Engineer: The target is a DUF1799 domain-containing protein from Gammaproteobacteria: MIDKIAGQKSDAPDIQPGNEITVRLFFSVATQWLWVNSGFSSTRVGLNYPAVDVRAKTKPDYLALQPEQQEWVWDGIQRMEAAALKVWNSKD

The starting design is an 87-residue minibinder: QLSKEEILNSPKFQKILKLLMAAFEDDEDDEDIDDEEEDEIIEEFKEEFSELGVKPPKSNKGSKKKFRKKLFKAAVNNPDKFLKVLQ

This is the structural model for those sequences.
């Protein structure tokens, strides 16, 4: 049922609920980065997704999401992961 | 002193989430946050952002995009300090 709001107006832009949960989850797992060490450097290569999954399943707001919205959270985590890797691994 | 979970769920942090989500969603389109709402959040937390080393933006879109990216960079470089300053 997606036509129930045709007559309603809203002045404020809506933020998708999954995006708030995504950002909150991302920062709650800031210690769960995987590293690759070479003899002279250490580089983050990605998140420990099994650990992130365990943390997400402890959060009631994530569990209350519909399955489609849960997929948005995981897509968002991957995008934030890529953005963070770009920050750390950027040349400049 | 608030715990990490208490900070992440606070109304104060929810406003900051809007700025971080705008930086996160900037790959293809810049129209995710209202300029007036962004200005209100920046004014409300300008001292906190200054503590993080993030200067307030000018009123143009280019400066606001750079500001949001610098804020995100500060957050990922030192998450504990970021959360503590915004508690």
């Amino acid at each position: 049922m997606i036509d129930k709001i045709a007559g309603q107006k809203s002045d404020a832009p809506d933020i998708q609920p999954g995006n708030e949960i995504t950002v909150r989850l991302f920062f709650s797992v800031a210690t769960q980065w995987l590293w690759v060490n070479s003899g002279f450097s250490s580089t983050r290569v990605g998140l420990n997704y099994p650990a992130v999954d365990v943390r997400a399943k402890t959060k009631p707001d994530y569990l209350a999401l519909q399955p489609e919205q849960q997929e948005w959270v995981w897509d968002g985590i991957q995008r934030m992961e890529a953005a963070a890797l770009k920050v750390w691994n950027s040349k400049d | 002193q608030l715990s990490k979970e208490e900070i992440l769920n606070s109304p104060k942090f929810q406003k900051i989430l809007k700025l971080l989500m705008a930086a996160f969603e900037d790959d293809e389109d810049d129209e995710d946050i209202d300029d007036e709402e962004e200005d209100e959040i920046i004014e409300e937390f300008k001292e906190e952002f200054s503590e993080l080393g993030v200067k307030p933006p000018k009123s143009n879109k280019g400066s606001k995009k750079k500001f949001r990216k610098k804020l995100f960079k500060a957050a990922v470089n030192n998450p504990d300090k970021f959360l503590k300053v915004l508690q």

How does it sit?

Analyst: It lies across two target helices. Binder Leu8, Leu17, Leu20 and Met21 cover the stretch from target Asn19 to Ser28, while binder Phe24, Phe72 and Val76 cover the stretch from Arg79 to Trp88. Binder Ala75 meets target Phe27. All structures and outcomes here are computed estimates that only experiments could confirm.

Engineer: The first round makes Gln14Pro and Phe72Val in the binder. Gln14 grazes target Arg24, and Phe72 rests on target Ala83, Ala84 and Val87. What happens?

Analyst: The calculation disfavors the pair. The pose shifts, and Val72 reaches only Val87. Valine may be too small to cover that patch, though proline could also strain the binder's second helix.

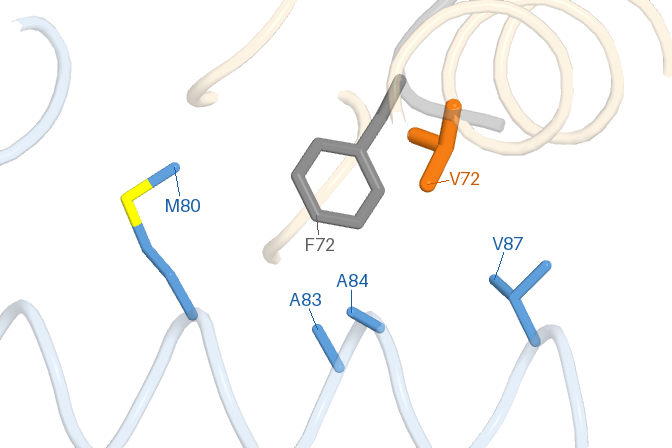
Phe72Val near target Ala83, Ala84 and Val87, with the old side chain gray, the new one orange and target residues blue. The close-ups each come from a single predicted structure, whose polar contacts are dashed; the text goes by what most predictions agree on, which may be fewer bonds.

Engineer: What about Leu8Gln with Ala75Lys? Leu8 touches target Arg24 and Ser28, with a backbone hydrogen bond to Arg24, and Ala75 sits against Phe27.

Analyst: They are strongly disfavored, and no reliable binding arrangement emerges. Both put polar groups where nonpolar side chains packed, which may be costly, but their effects can't be separated.

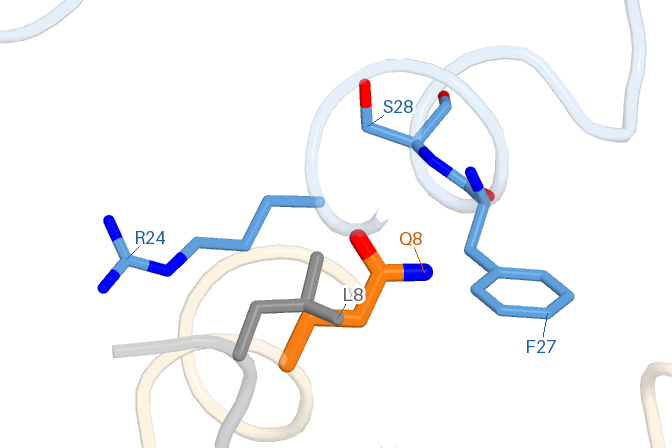
Leu8Gln beside target Arg24, Phe27 and Ser28.

Engineer: Next come Leu17Lys and Phe24Glu. Leu17 lies against target Glu20 and Val23, and Phe24 against Arg79 and Met80.

Analyst: This round is disfavored too, and its placement is uncertain. Although opposite charges are nearby, these sites probably depend on hydrophobic packing, and burying a charge means stripping away its water.

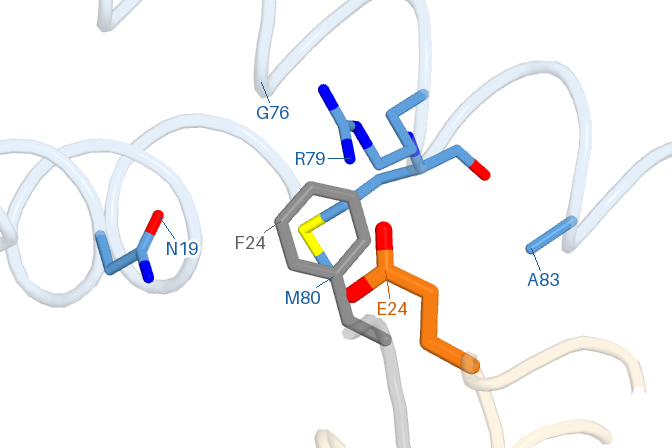
Phe24Glu near target Arg79, Met80 and Ala83.

Engineer: And Phe24Val alone, replacing that same ring on Arg79 and Met80?

Analyst: The calculation favors it, so it becomes the parent for the next round. Val24 keeps both contacts and adds target Ala83, while binder Leu8 loses touch with Ser28. A compact nonpolar side chain seems to fit better against this helix.

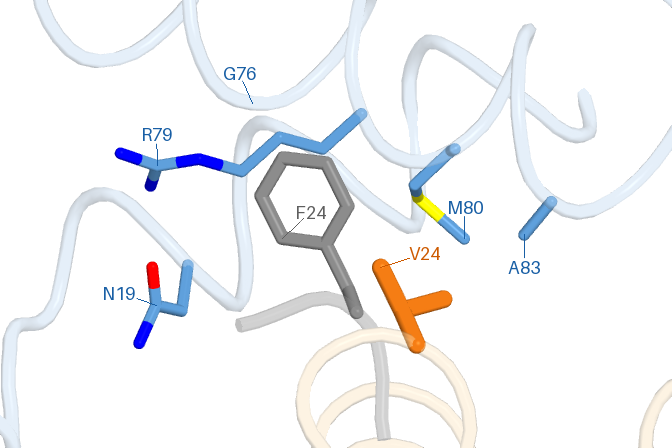
Phe24Val near target Arg79, Met80 and Ala83.

Engineer: Now take Gln14Ser and Gly62Glu. Gln14 only brushes target Glu20 and Arg24, and Gly62 has no lasting target contact.

Analyst: Together they are favored, and both carry forward. Ser14 hydrogen-bonds to Arg24 as binder Asn9 gives up its bond to that residue, and Leu17 gains packing there. Glu62 makes no stable contact. The serine bond may help, but so might replacing a flexible glycine in a helix.

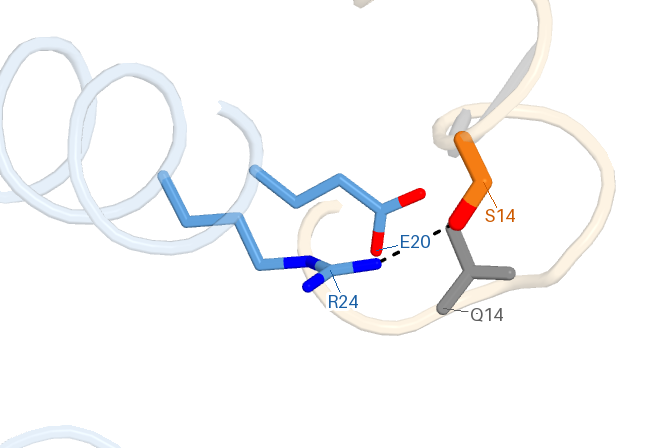
Gln14Ser by target Glu20 and Arg24, with the old binder overlaid on the new pose.

Engineer: How do Glu5Gln and Ala75Arg fare? Glu5 forms a salt bridge with target Lys59, and Ala75 meets Phe27.

Analyst: The calculation strongly disfavors them and finds no trustworthy pose. Glutamine lacks the charge for that bridge. Both rounds with a long, positive residue at binder position 75 go badly, suggesting little room beside Phe27, though each includes another mutation.

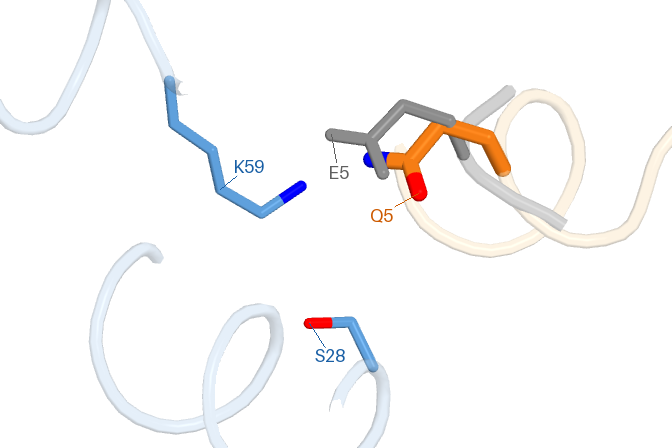
Glu5Gln near target Ser28 and Lys59.

Engineer: What of Asp32Asn and Glu40Asp? Neither original residue touches the target consistently.

Analyst: The calculation is indifferent, and the parent stays. The replacements, in a loop and the third helix, make no consistent contact either, which fits the lack of change.

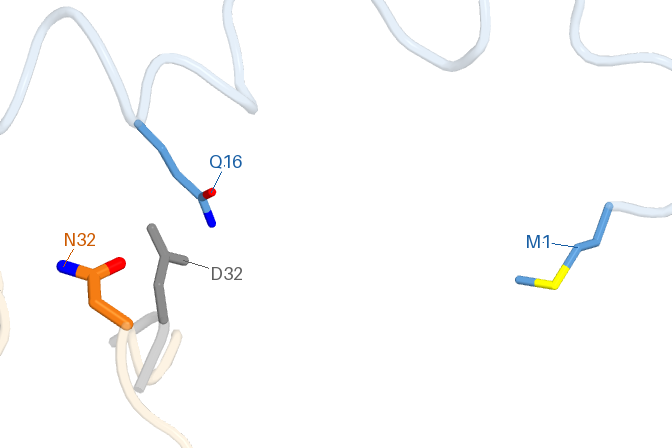
Asp32Asn with target Met1 and Gln16.

Engineer: Suppose Val24Phe restores the ring where valine contacts target Arg79, Met80 and Ala83.

Analyst: That reversal is disfavored. Phe24 keeps Met80 and Ala83 but loses Arg79, and the binder shifts. New contacts elsewhere, including a salt bridge from binder Glu5 to target Arg55, don't compensate. Two single mutations now support valine over phenylalanine, probably because of size.

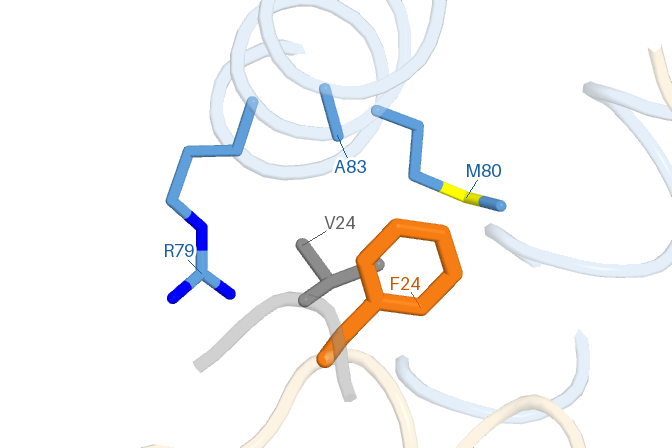
Val24Phe against target Arg79, Met80 and Ala83.

Engineer: Then there are Phe13Tyr and Glu37Met. Phe13 skims target Phe27, and Glu37 has no regular partner on the target.

Analyst: The pair comes out disfavored. Tyr13 still only skims Phe27, and Met37 gains no partner. Binder Ser14 switches its hydrogen bond from Arg24 to Glu20, and Val76 trades target Phe26 for Phe27. These contacts offer no clear explanation.

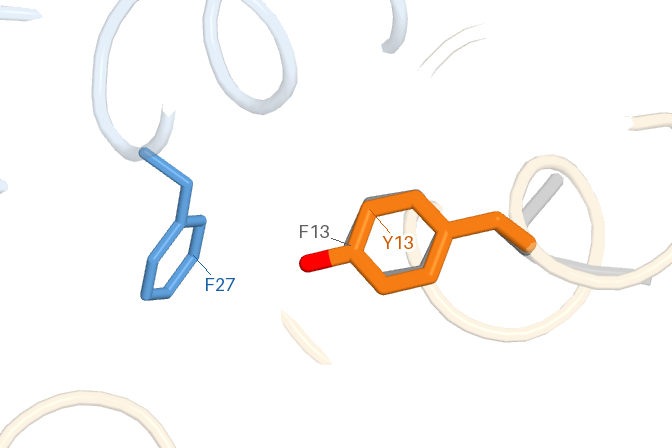
Phe13Tyr beside target Phe27.

Engineer: How about Lys4Leu with Phe72Trp? Lys4 lightly touches target Phe27 and Ser28, while Phe72 covers Ala83, Ala84 and Val87.

Analyst: They are heavily disfavored. Leu4 settles on Ser28, and Trp72 reaches Phe26, Phe27, Met80 and Ala83 but leaves Ala84 and Val87. The pose moves, and binder Val24 loses Arg79 and Ala83. The larger ring may gain its contacts by displacing its neighbors.

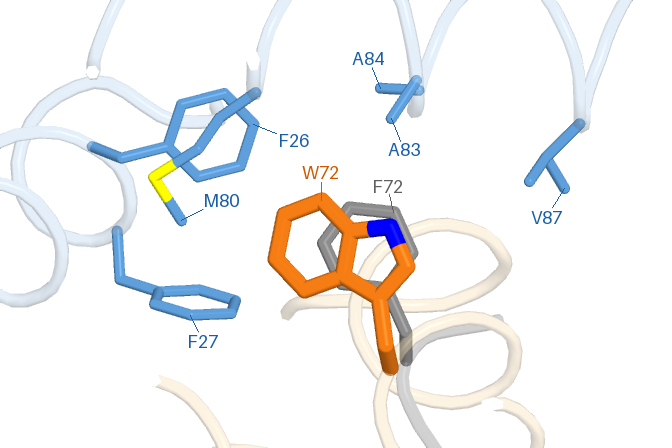
Phe72Trp among target Phe26, Phe27, Met80, Ala83, Ala84 and Val87.

Engineer: Consider Glu5Asp and Val76Thr. Glu5 pairs with target Lys59, and Val76 nestles among Phe26, Ala84, Val87 and Trp88.

Analyst: The calculation disfavors this combination. In a shifted pose, Asp5 bridges to both Arg55 and Lys59. Thr76 swaps Val87 for Phe27 and hydrogen-bonds to Trp88, while binder Asn77 loses its own bond to that tryptophan. A hydroxyl may suit this nonpolar site poorly, though the shorter acid could also contribute.

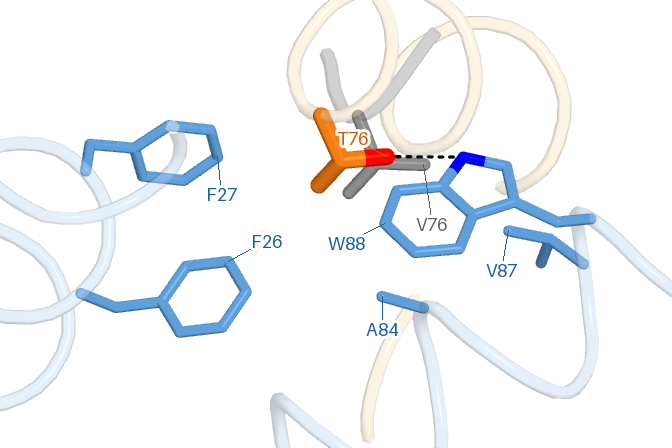
Val76Thr among target Phe26, Phe27, Ala84, Val87 and Trp88.

Engineer: And Glu25Asp alone? Glu25 has a salt bridge to target Arg79.

Analyst: It is neither favored nor disfavored, so Glu25 remains. Aspartate keeps the bridge, suggesting that either acid can reach the arginine.

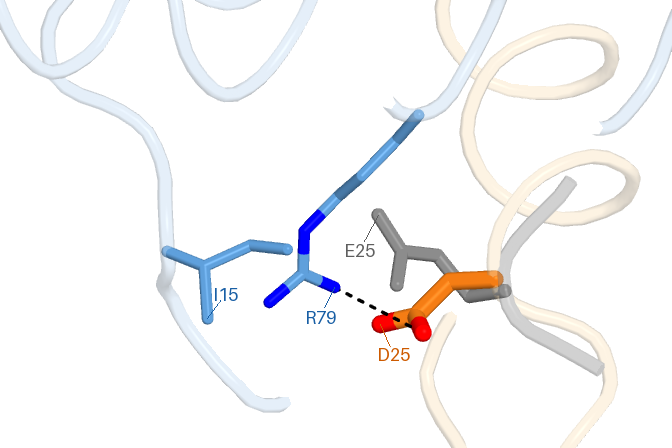
Glu25Asp near target Ile15 and Arg79.

Engineer: What follows from Asp34Asn and Phe72Met? Asp34 is in a loop without stable target contacts, and Phe72 spans Ala83, Ala84 and Val87.

Analyst: The result is strongly disfavored. Asn34 stays uninvolved, while Met72 abandons all three partners for Met80. The binder shifts, and its Val24 loses Ala83. A flexible chain probably can't stand in for the flat ring, although the loop mutation isn't excluded.

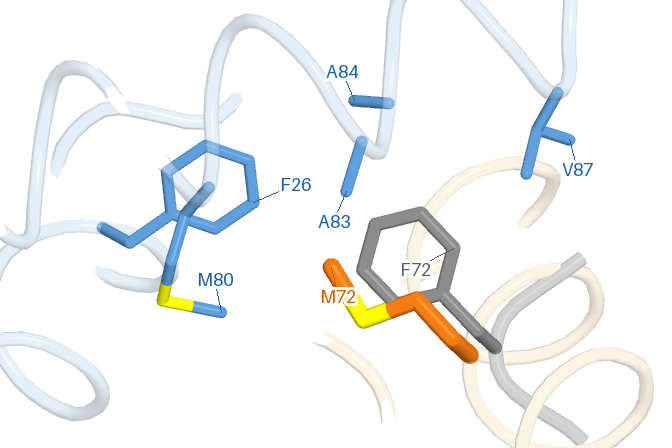
Phe72Met near target Met80, Ala83, Ala84 and Val87.

Engineer: Next are Asn9Glu and Ser14Arg. Asn9 grazes target Arg24, and Ser14 hydrogen-bonds to it.

Analyst: The calculation rates them about level with the parent, which is kept. Glu9 lies against Arg24. Arg14 forms a salt bridge with target Glu20 but brings its positive charge near Arg24, and binder Leu17 loses its packing there. The gains and costs may cancel.

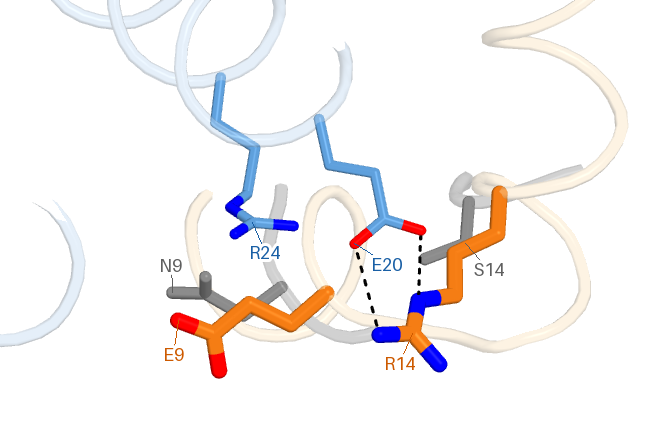
Ser14Arg and Asn9Glu near target Glu20 and Arg24.

Engineer: What about Ser14Gln with Asn77Ser? Ser14 hydrogen-bonds to target Arg24, and Asn77 to Trp88.

Analyst: These are sharply disfavored. Gln14 rests on Glu20 instead, and Ser77 hardly reaches Trp88. Both original hydrogen bonds disappear, although binder Asn9 regains one to Arg24. Serine may be too short at position 77, but this round can't divide the loss between the two mutations.

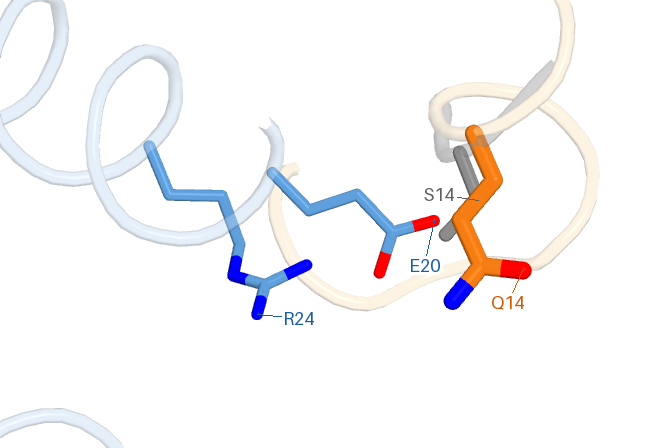
Ser14Gln beside target Glu20 and Arg24.

Engineer: Now Lys4Glu and Phe72Leu. Lys4 brushes target Phe27 and Ser28, and Phe72 sits on Ala83, Ala84 and Val87.

Analyst: The calculation strongly disfavors the pair. Glu4 only brushes Phe27, and Leu72 keeps just a faint contact with Ala83. Binder Pro79, Phe82 and Leu83 gain packing on Phe27 without rescuing it. Every replacement at position 72 loses part of the original patch, which suggests phenylalanine's shape matters, though none appears alone.

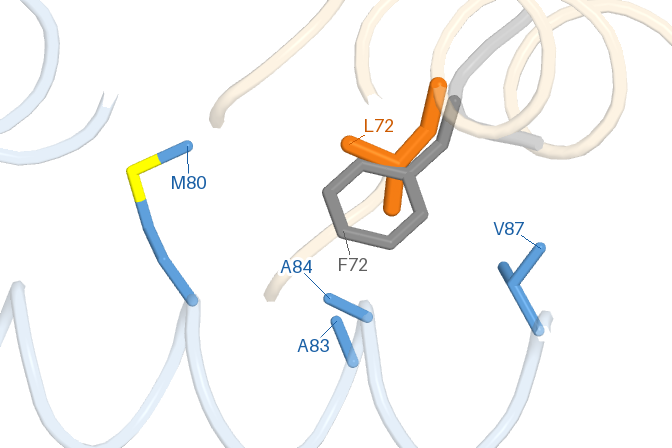
Phe72Leu near target Met80, Ala83, Ala84 and Val87.

Engineer: How do Leu17Ile and Lys84Ser do? Leu17 contacts target Glu20, Val23 and Arg24, while binder Lys84 has no persistent target contact.

Analyst: They are favored by the calculation, and both are kept. Ile17 holds Glu20 and Val23 but releases Arg24, and Ser84 makes no lasting contact. Binder Phe13 now packs against Phe27, Ser14 adds a hydrogen bond to Glu20, and Met21 reaches Met80, while Leu8 loses Ser28. Isoleucine's branching may let the second helix settle more closely, though Lys84Ser could share the credit.

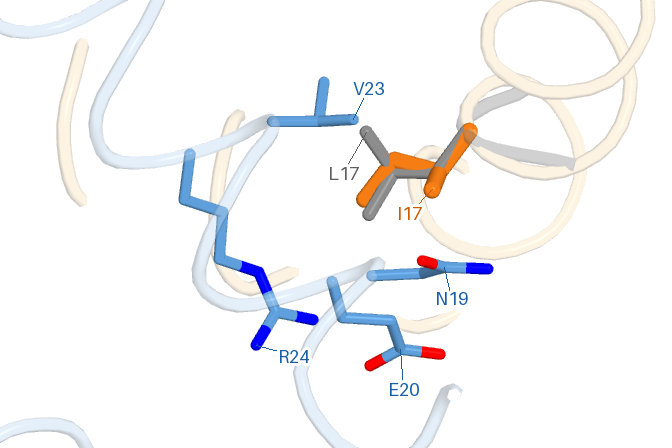
Leu17Ile near target Asn19, Glu20, Val23 and Arg24.

Engineer: Which design is best overall?

Analyst: The one combining Gln14Ser, Leu17Ile, Phe24Val, Gly62Glu and Lys84Ser. The calculation favors it by a wide margin over the start, and its interface is predicted with confidence. Its sequence is: QLSKEEILNSPKFSKIIKLLMAAVEDDEDDEDIDDEEEDEIIEEFKEEFSELGVKPPKSNKESKKKFRKKLFKAAVNNPDKFLSVLQ

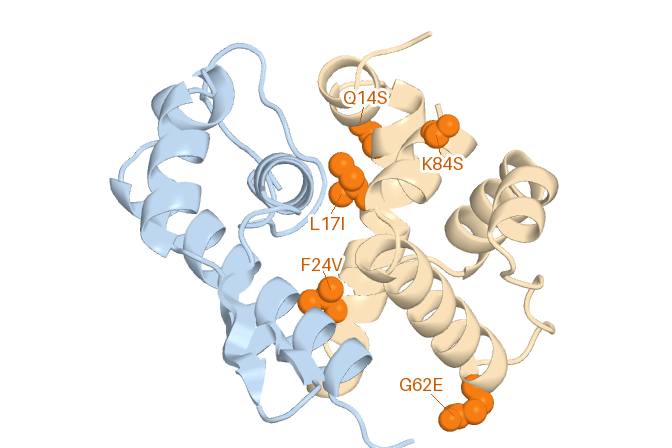
The final complex, with the target pale blue, the binder pale orange and side chains that differ from the start as orange spheres.

Engineer: So what does this target want from a binder?

Analyst: The predictions favor closely fitted nonpolar side chains over its two helices. On the binder, that means compact Val24 against target Arg79 and Met80, Ile17 and Met21 over Val23, Phe72 across Ala83, Ala84 and Val87, and Val76 beside Trp88. Target Phe27 is surrounded by binder Leu8, Phe13, Leu20, Ala75, Pro79, Phe82 and Leu83.

Around that core, the favored design has polar partners: binder Ser14 for target Glu20 and Arg24, Asn77 for Trp88, Glu5 for Lys59, and Asp27 for Lys86. Either acid appears acceptable at binder position 25.

The predictions argue against a ring at binder position 24, replacing Phe72, charges at 17, 24 or 75, and polar groups at 8 or 76. Only the preference for valine over phenylalanine at 24 is isolated by single mutations, so the other warnings are less certain. Extra contacts alone are a poor guide, since every round in which the pose shifts is disfavored despite gaining some.